Engineer: The binder covers a mostly helical surface of large ribosomal subunit protein uL13 from a Candidatus Woesearchaeota archaeon. It is an antibody Fv, numbered sequentially along each chain.

Target: MVTIDATGLIAGRLASYAAKQALLGKTVMIINAEKAVISGDVRRTINEAKYKKFVRGVPRKGPYYSKMPDRYLRRIIRGMLPKTVRGRTAFGRIKCFIGTPAEIGGEAITLPEANASKLPNLQRITIGKLCTELGGKHYG

Starting design: VH: EVQLVESGGGLVKPGGSLKLSCAASGFTFSLHTMSWVRQSPEKRLEWVAEVGTDGNSTYYPDTLTGRFTISRDNAKNTLYLEMTSLRSEDTAMYYCASLQLEDGYWGQGTLVTVSA VL: DIVMTQSPSSLAVSVGEKVTMSCRSSQSVDYKKLDITELAWFQQKPGQSPKMLIYWASKRTSGVPDRFTGSGSGTDFTLTISSVQAEDLAVYYCKQEYKDYTFGGGTKLEIK

Analyst: That surface has two stretches, target Ser16 to Thr27 and Gly79 to Arg93, which mix hydrophobic side chains with basic ones. All structures here are computed rather than measured, as is every verdict on whether binding rises, falls or holds.

Engineer: Do heavy-chain T33K and light-chain K33S make this a better binder?

Analyst: No, a far worse one, by prediction. Heavy-chain Thr33 hydrogen-bonds to and rests against target Thr89, while light-chain Lys33 bonds to the target's Gly79 backbone and lies against Met80. The mutant has no reliable pose. Lysine may be too long for the first site, or serine too short for the second.

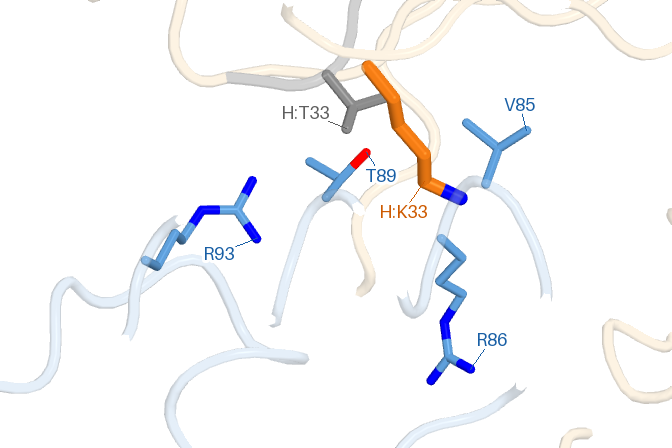
Heavy-chain T33K near target Thr89 and Arg93, with the old side chain gray, the new one orange and target residues blue. Only one of the repeated predictions is pictured each time, with dashes for its possible hydrogen bonds; the description keeps to bonds found in a majority of the models.

Engineer: Claim: the light-chain Y31L mutant beats the current lead. Agree or disagree?

Analyst: Disagree; it is predicted to bind far worse. This CDR-L1 tyrosine hydrogen-bonds to the target's Met80 backbone and packs against Pro82. With leucine, no dependable pose emerges. Leucine offers neither a hydroxyl nor a flat ring, so hydrophobicity alone seems insufficient.

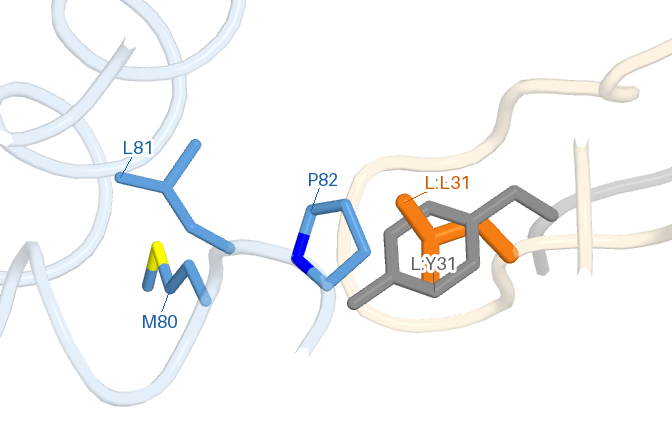
Light-chain Y31L beside target Met80, Leu81 and Pro82.

Engineer: Do heavy-chain Q100M and light-chain I36Y undermine what the current lead does well?

Analyst: Yes, severely, in the predictions. Heavy-chain Gln100, in CDR-H3, hydrogen-bonds to the target's Gly25 backbone, and light-chain Ile36 only grazes target Lys20 and Leu23. The mutant cannot be placed with confidence. Methionine gives up a polar amide and tyrosine adds bulk; either could be responsible.

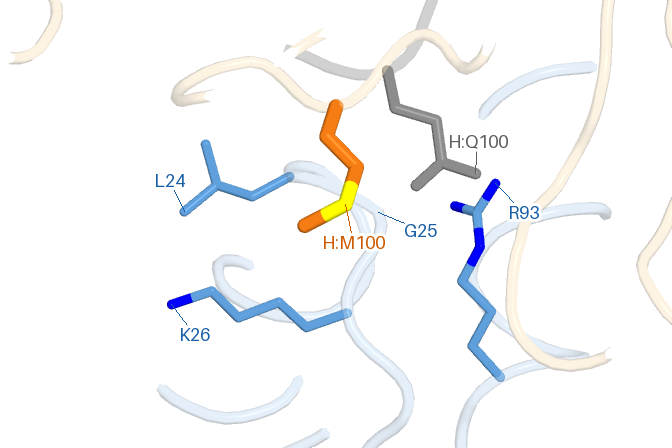
Heavy-chain Q100M with target Leu24, Gly25, Lys26 and Arg93.

Engineer: Does heavy-chain Q100N improve binding, or is it a liability?

Analyst: It improves predicted binding and becomes the current lead. Asparagine still rests on target Gly25 but loses the backbone hydrogen bond. Light-chain Tyr31 gains contact with target Leu81, while heavy-chain Glu102 loses its salt bridge to target Lys26. That exchange doesn't clearly explain the gain; perhaps the shorter amide lets the binder settle better.

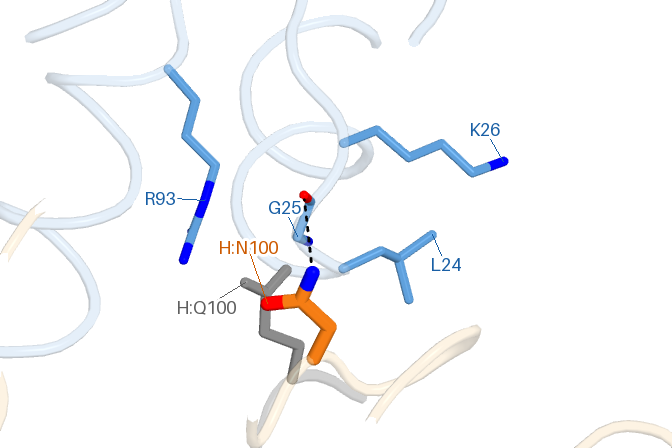
Heavy-chain Q100N with target Leu24, Gly25, Lys26 and Arg93.

Engineer: Any binding benefit from heavy-chain T33W with light-chain E97A?

Analyst: None. The pair is a large predicted liability. In the current lead, heavy-chain Thr33 touches target Thr89 and hydrogen-bonds to Arg93, and light-chain Glu97 forms a salt bridge with target Arg86. The mutant's pose is uncertain. Tryptophan may crowd the site, and alanine removes a charge partner, but the effects can't be separated.

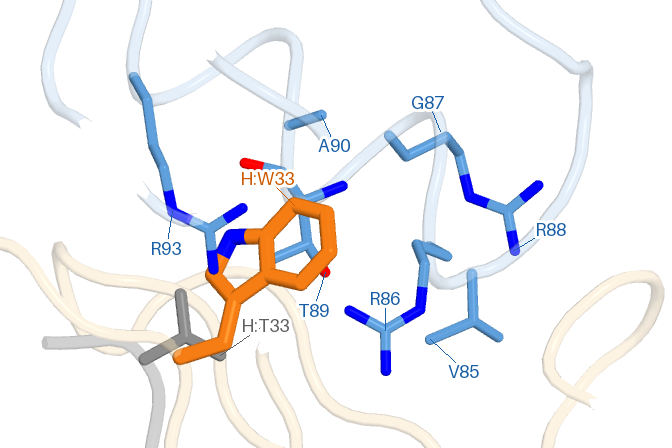
Heavy-chain T33W, laid onto the earlier design's pose, near target Arg86, Thr89 and Arg93.

Engineer: Does heavy-chain Y59L make a better binder?

Analyst: No, a worse one in the model. This CDR-H2 tyrosine lies against target Val85 and Arg88, whereas leucine holds no lasting contact. Nearby contacts rearrange, with heavy-chain Thr33 switching its hydrogen bond from target Arg93 to Thr89. The ring probably supplies reach that leucine lacks.

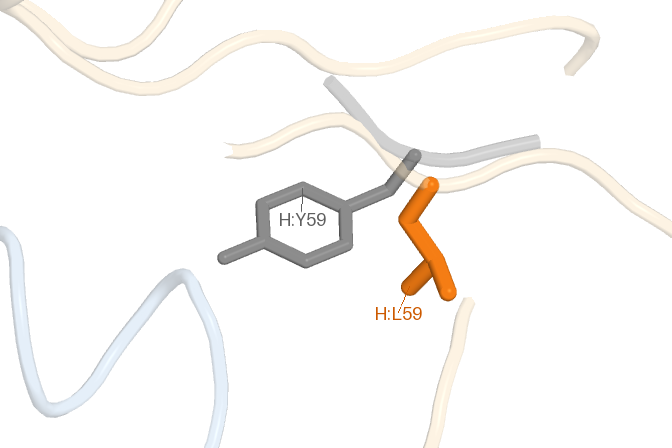
Heavy-chain Y59L, with the old binder laid onto the new pose and no target residue close enough to draw.

Engineer: Claim: heavy-chain N100D with E102L improves on the current lead. Agree?

Analyst: Disagree; predicted binding is worse. Heavy-chain residue 100 leaves target Gly25 to form a salt bridge with Arg93, and leucine at 102 touches target Leu24 as glutamate did. Heavy-chain Tyr59 loses target Arg88, and light-chain Tyr31 loses target Leu81. The new charge pair apparently doesn't cover the costs, whichever edit causes them.

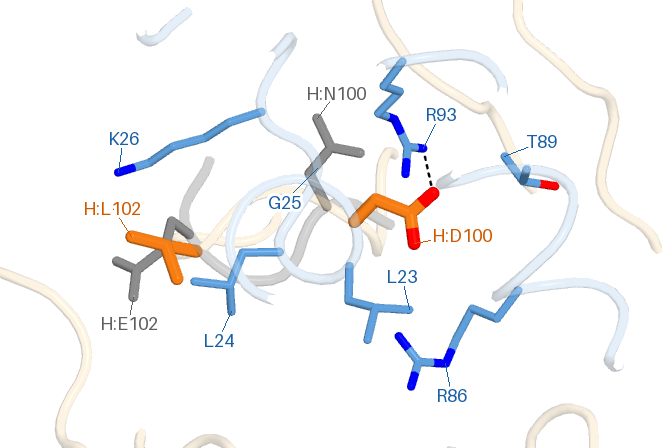
Heavy-chain N100D and E102L with target Leu24, Gly25, Lys26 and Arg93.

Engineer: Does light-chain D100G undermine the current lead?

Analyst: No, it is expected to keep pace, and the lead stays unchanged. This CDR-L3 aspartate only brushes target Val85, and glycine makes no persistent contact. Some contacts shift elsewhere, but the side chain seems to contribute little.

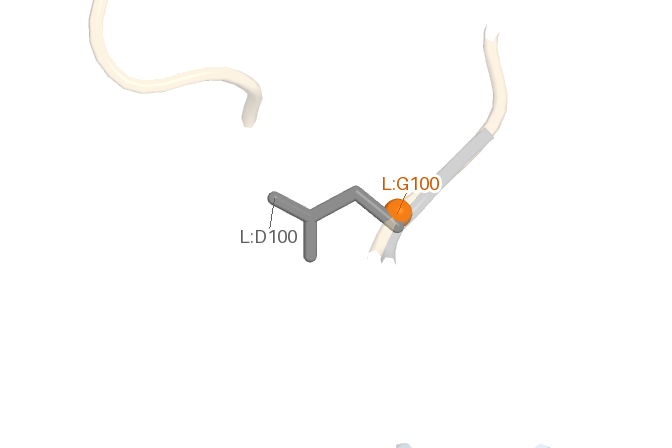
Light-chain D100G, with the old binder laid onto the new pose and no target residue within drawing range.

Engineer: Do heavy-chain G104P and light-chain E97D improve binding, or are they a liability?

Analyst: They improve modelled binding, and both enter the current lead. Heavy-chain residue 104 has no stable target contact before or after. Light-chain Asp97 stays against target Arg86, though without glutamate's salt bridge. Heavy-chain Trp47 now meets target Val85, and heavy-chain Glu102 regains its bridge to target Lys26. Proline may stiffen CDR-H3, but neither edit can take the credit alone.

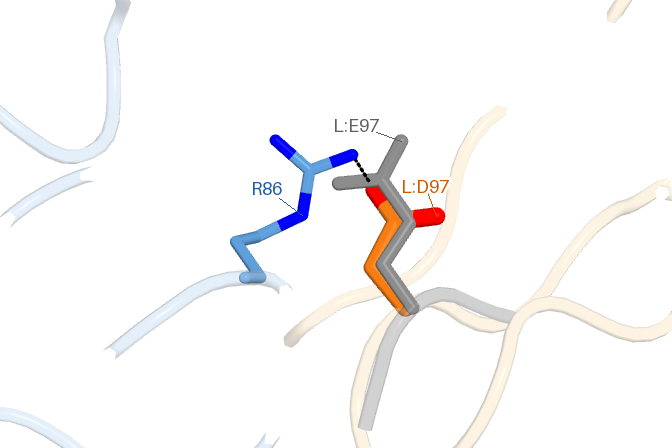
Light-chain E97D next to target Arg86.

Engineer: Any benefit from heavy-chain N100D with P104G?

Analyst: None; it's a predicted liability. Aspartate again trades target Gly25 for a salt bridge with Arg93, and the restored glycine, like proline, stays off the target. Heavy-chain Trp47, Glu50 and Tyr59 lose their contacts with target Val85, Thr89 and Arg88, respectively. Reaching for Arg93 may shift the binder, or glycine may loosen the loop.

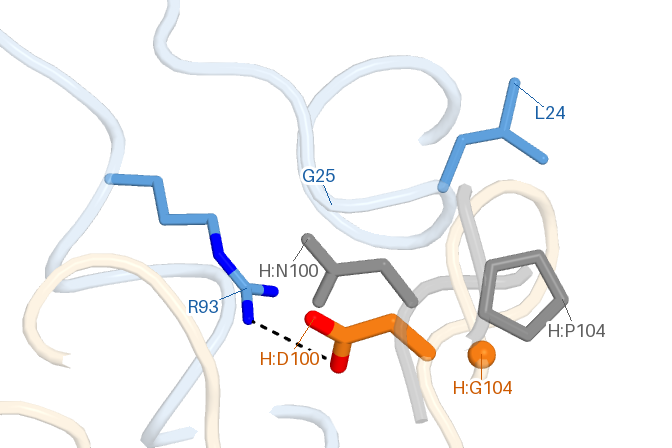
Heavy-chain N100D and P104G with target Leu24, Gly25 and Arg93.

Engineer: Do heavy-chain N56D and L101A make a better binder?

Analyst: No, a worse one, as computed. Heavy-chain residue 56 holds no target contact in either form. Heavy-chain Leu101 packs against target Leu24 and shares a backbone hydrogen bond with it, while alanine scarcely reaches it. Losing that hydrophobic pairing is the likelier cause, although it isn't isolated.

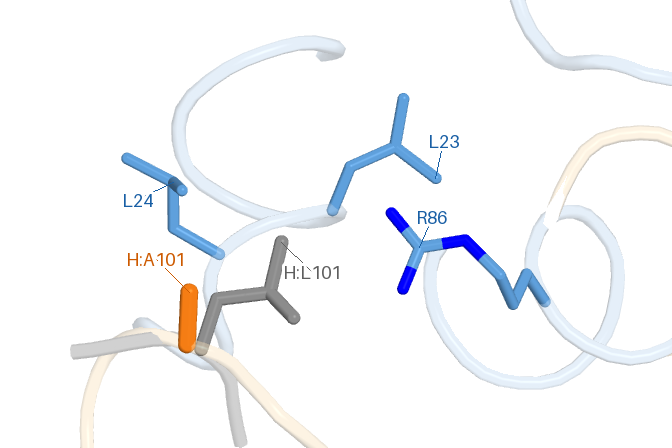
Heavy-chain L101A near target Leu23, Leu24 and Arg86.

Engineer: Claim: heavy-chain T53Q with light-chain Y98H beats the current lead. Agree or disagree?

Analyst: Agree, it is predicted to bind better, and both edits carry forward. Heavy-chain Thr53 has no regular contact, while the longer glutamine skims target Thr27, Gly92 and Arg93. Light-chain residue 98 grazes target Thr84 either way. Heavy-chain Glu50 loses its bond to target Thr89, but CDR-H3 gains: Asn100 hydrogen-bonds to target Arg93, and the Leu99 backbone and Leu101 engage target Arg86. The pair's benefit looks indirect.

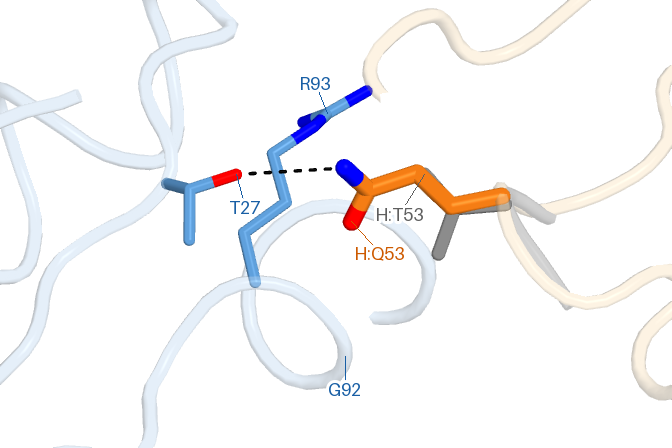
Heavy-chain T53Q near target Thr27, Gly92 and Arg93.

Engineer: Do heavy-chain T33S and N56D undermine the current lead?

Analyst: No, they keep pace in the predictions, and aren't adopted. Serine preserves the hydrogen bond to target Arg93 but loses threonine's packing on Thr89, while heavy-chain residue 56 remains off the target. At target Thr89, heavy-chain Glu50 regains its bond and heavy-chain Tyr59 loses contact. A small hydroxyl side chain appears sufficient.

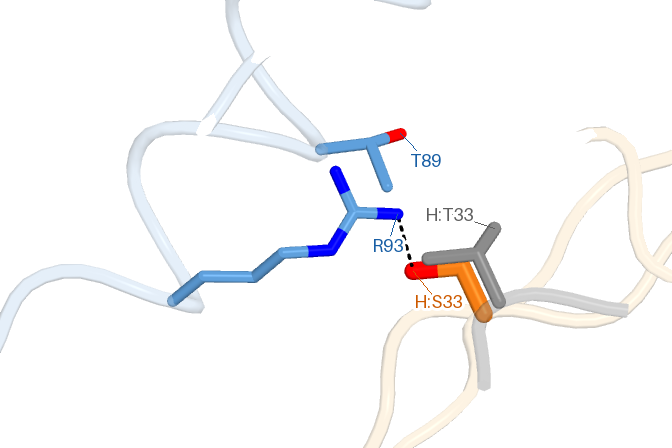
Heavy-chain T33S with target Thr89 and Arg93.

Engineer: Does light-chain Y31Q improve binding, or is it a liability?

Analyst: It's a liability in the model. Tyrosine now hydrogen-bonds to the backbone of target Met80 and Leu81 and lies against both, plus Pro82. Glutamine retains only Pro82, and light-chain Lys33 loses target Met80 too. Since leucine also falls short, this site probably needs the ring and hydroxyl together.

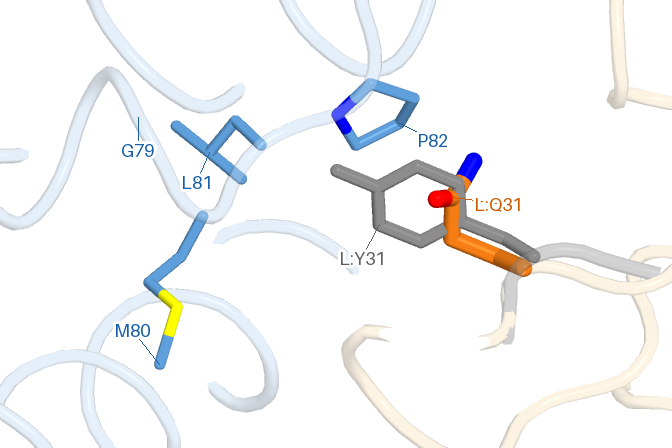
Light-chain Y31Q along target Gly79, Met80, Leu81 and Pro82.

Engineer: Any benefit from light-chain T61L with K99D?

Analyst: No predicted benefit and no harm, so the current lead stands. Light-chain residue 61 has no sustained target contact as threonine or leucine, and light-chain residue 99 just brushes target Thr84 with either charge. Both seem too peripheral to matter much.

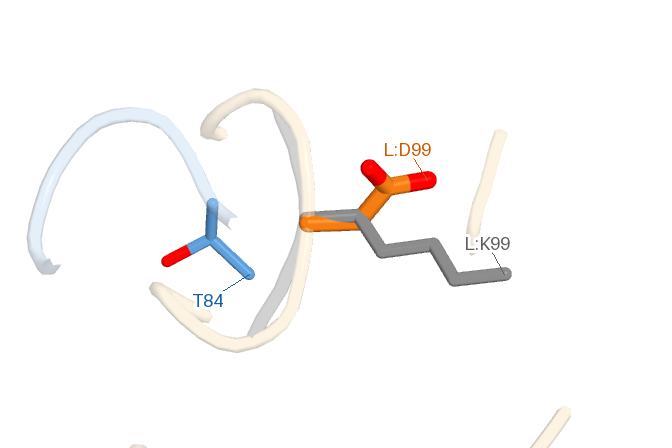
Light-chain K99D near target Thr84.

Engineer: Does light-chain E38M make a better binder?

Analyst: No, it's no different by prediction, and isn't carried forward. Light-chain Glu38 forms a salt bridge with target Arg86 in the starting design, but in the current lead it only grazes Pro82. Methionine lies against target Arg86 instead. The acid seems dispensable here, perhaps because light-chain Asp97 pairs with that arginine in this lead.

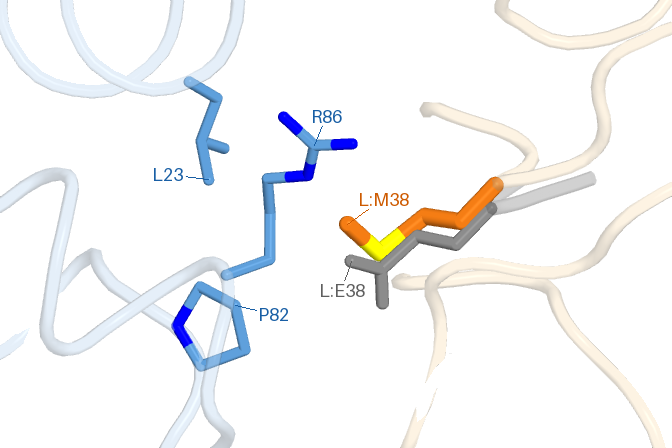
Light-chain E38M with target Leu23, Pro82 and Arg86.

Engineer: Which design is best overall?

Analyst: The one with heavy-chain T53Q, Q100N and G104P and light-chain E97D and Y98H. It has a confidently modelled interface and is predicted to bind far better than the start.

Final design: VH: EVQLVESGGGLVKPGGSLKLSCAASGFTFSLHTMSWVRQSPEKRLEWVAEVGQDGNSTYYPDTLTGRFTISRDNAKNTLYLEMTSLRSEDTAMYYCASLNLEDPYWGQGTLVTVSA VL: DIVMTQSPSSLAVSVGEKVTMSCRSSQSVDYKKLDITELAWFQQKPGQSPKMLIYWASKRTSGVPDRFTGSGSGTDFTLTISSVQAEDLAVYYCKQDHKDYTFGGGTKLEIK

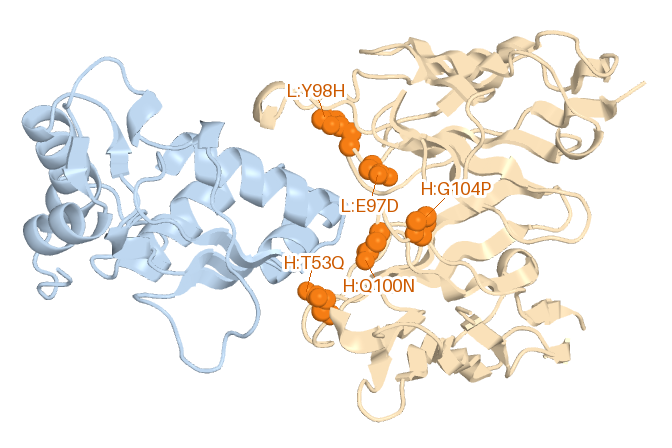
The whole final complex, with the target pale blue, the binder pale orange and side chains that differ from the start as orange spheres.

Engineer: So what does this target want from a binder?

Analyst: The predictions favor tyrosines at light-chain 31, against target Met80 to Pro82, and heavy-chain 59, against target Val85, Arg88 and Thr89. They favor hydrophobic cover for target Leu24, supplied by heavy-chain Leu101 and light-chain Tyr55 and Trp56. Light-chain Lys33 and Leu34 hold target Met80, and light-chain Tyr101 covers target Val85 and Arg86.

Target Arg93 suits small, neutral hydrogen-bonding partners: threonine or serine at heavy-chain 33 and asparagine at heavy-chain 100. The acids that form salt bridges in the best design are light-chain Asp97, with target Arg86, and heavy-chain Glu102, with target Lys26.

Avoid replacing the tyrosines at light-chain 31 and heavy-chain 59. On weaker evidence, from paired edits, avoid bulk at heavy-chain 33, methionine or aspartate at heavy-chain 100, and a short side chain at heavy-chain 101. Even on this basic surface, an added salt bridge doesn't guarantee better predicted binding.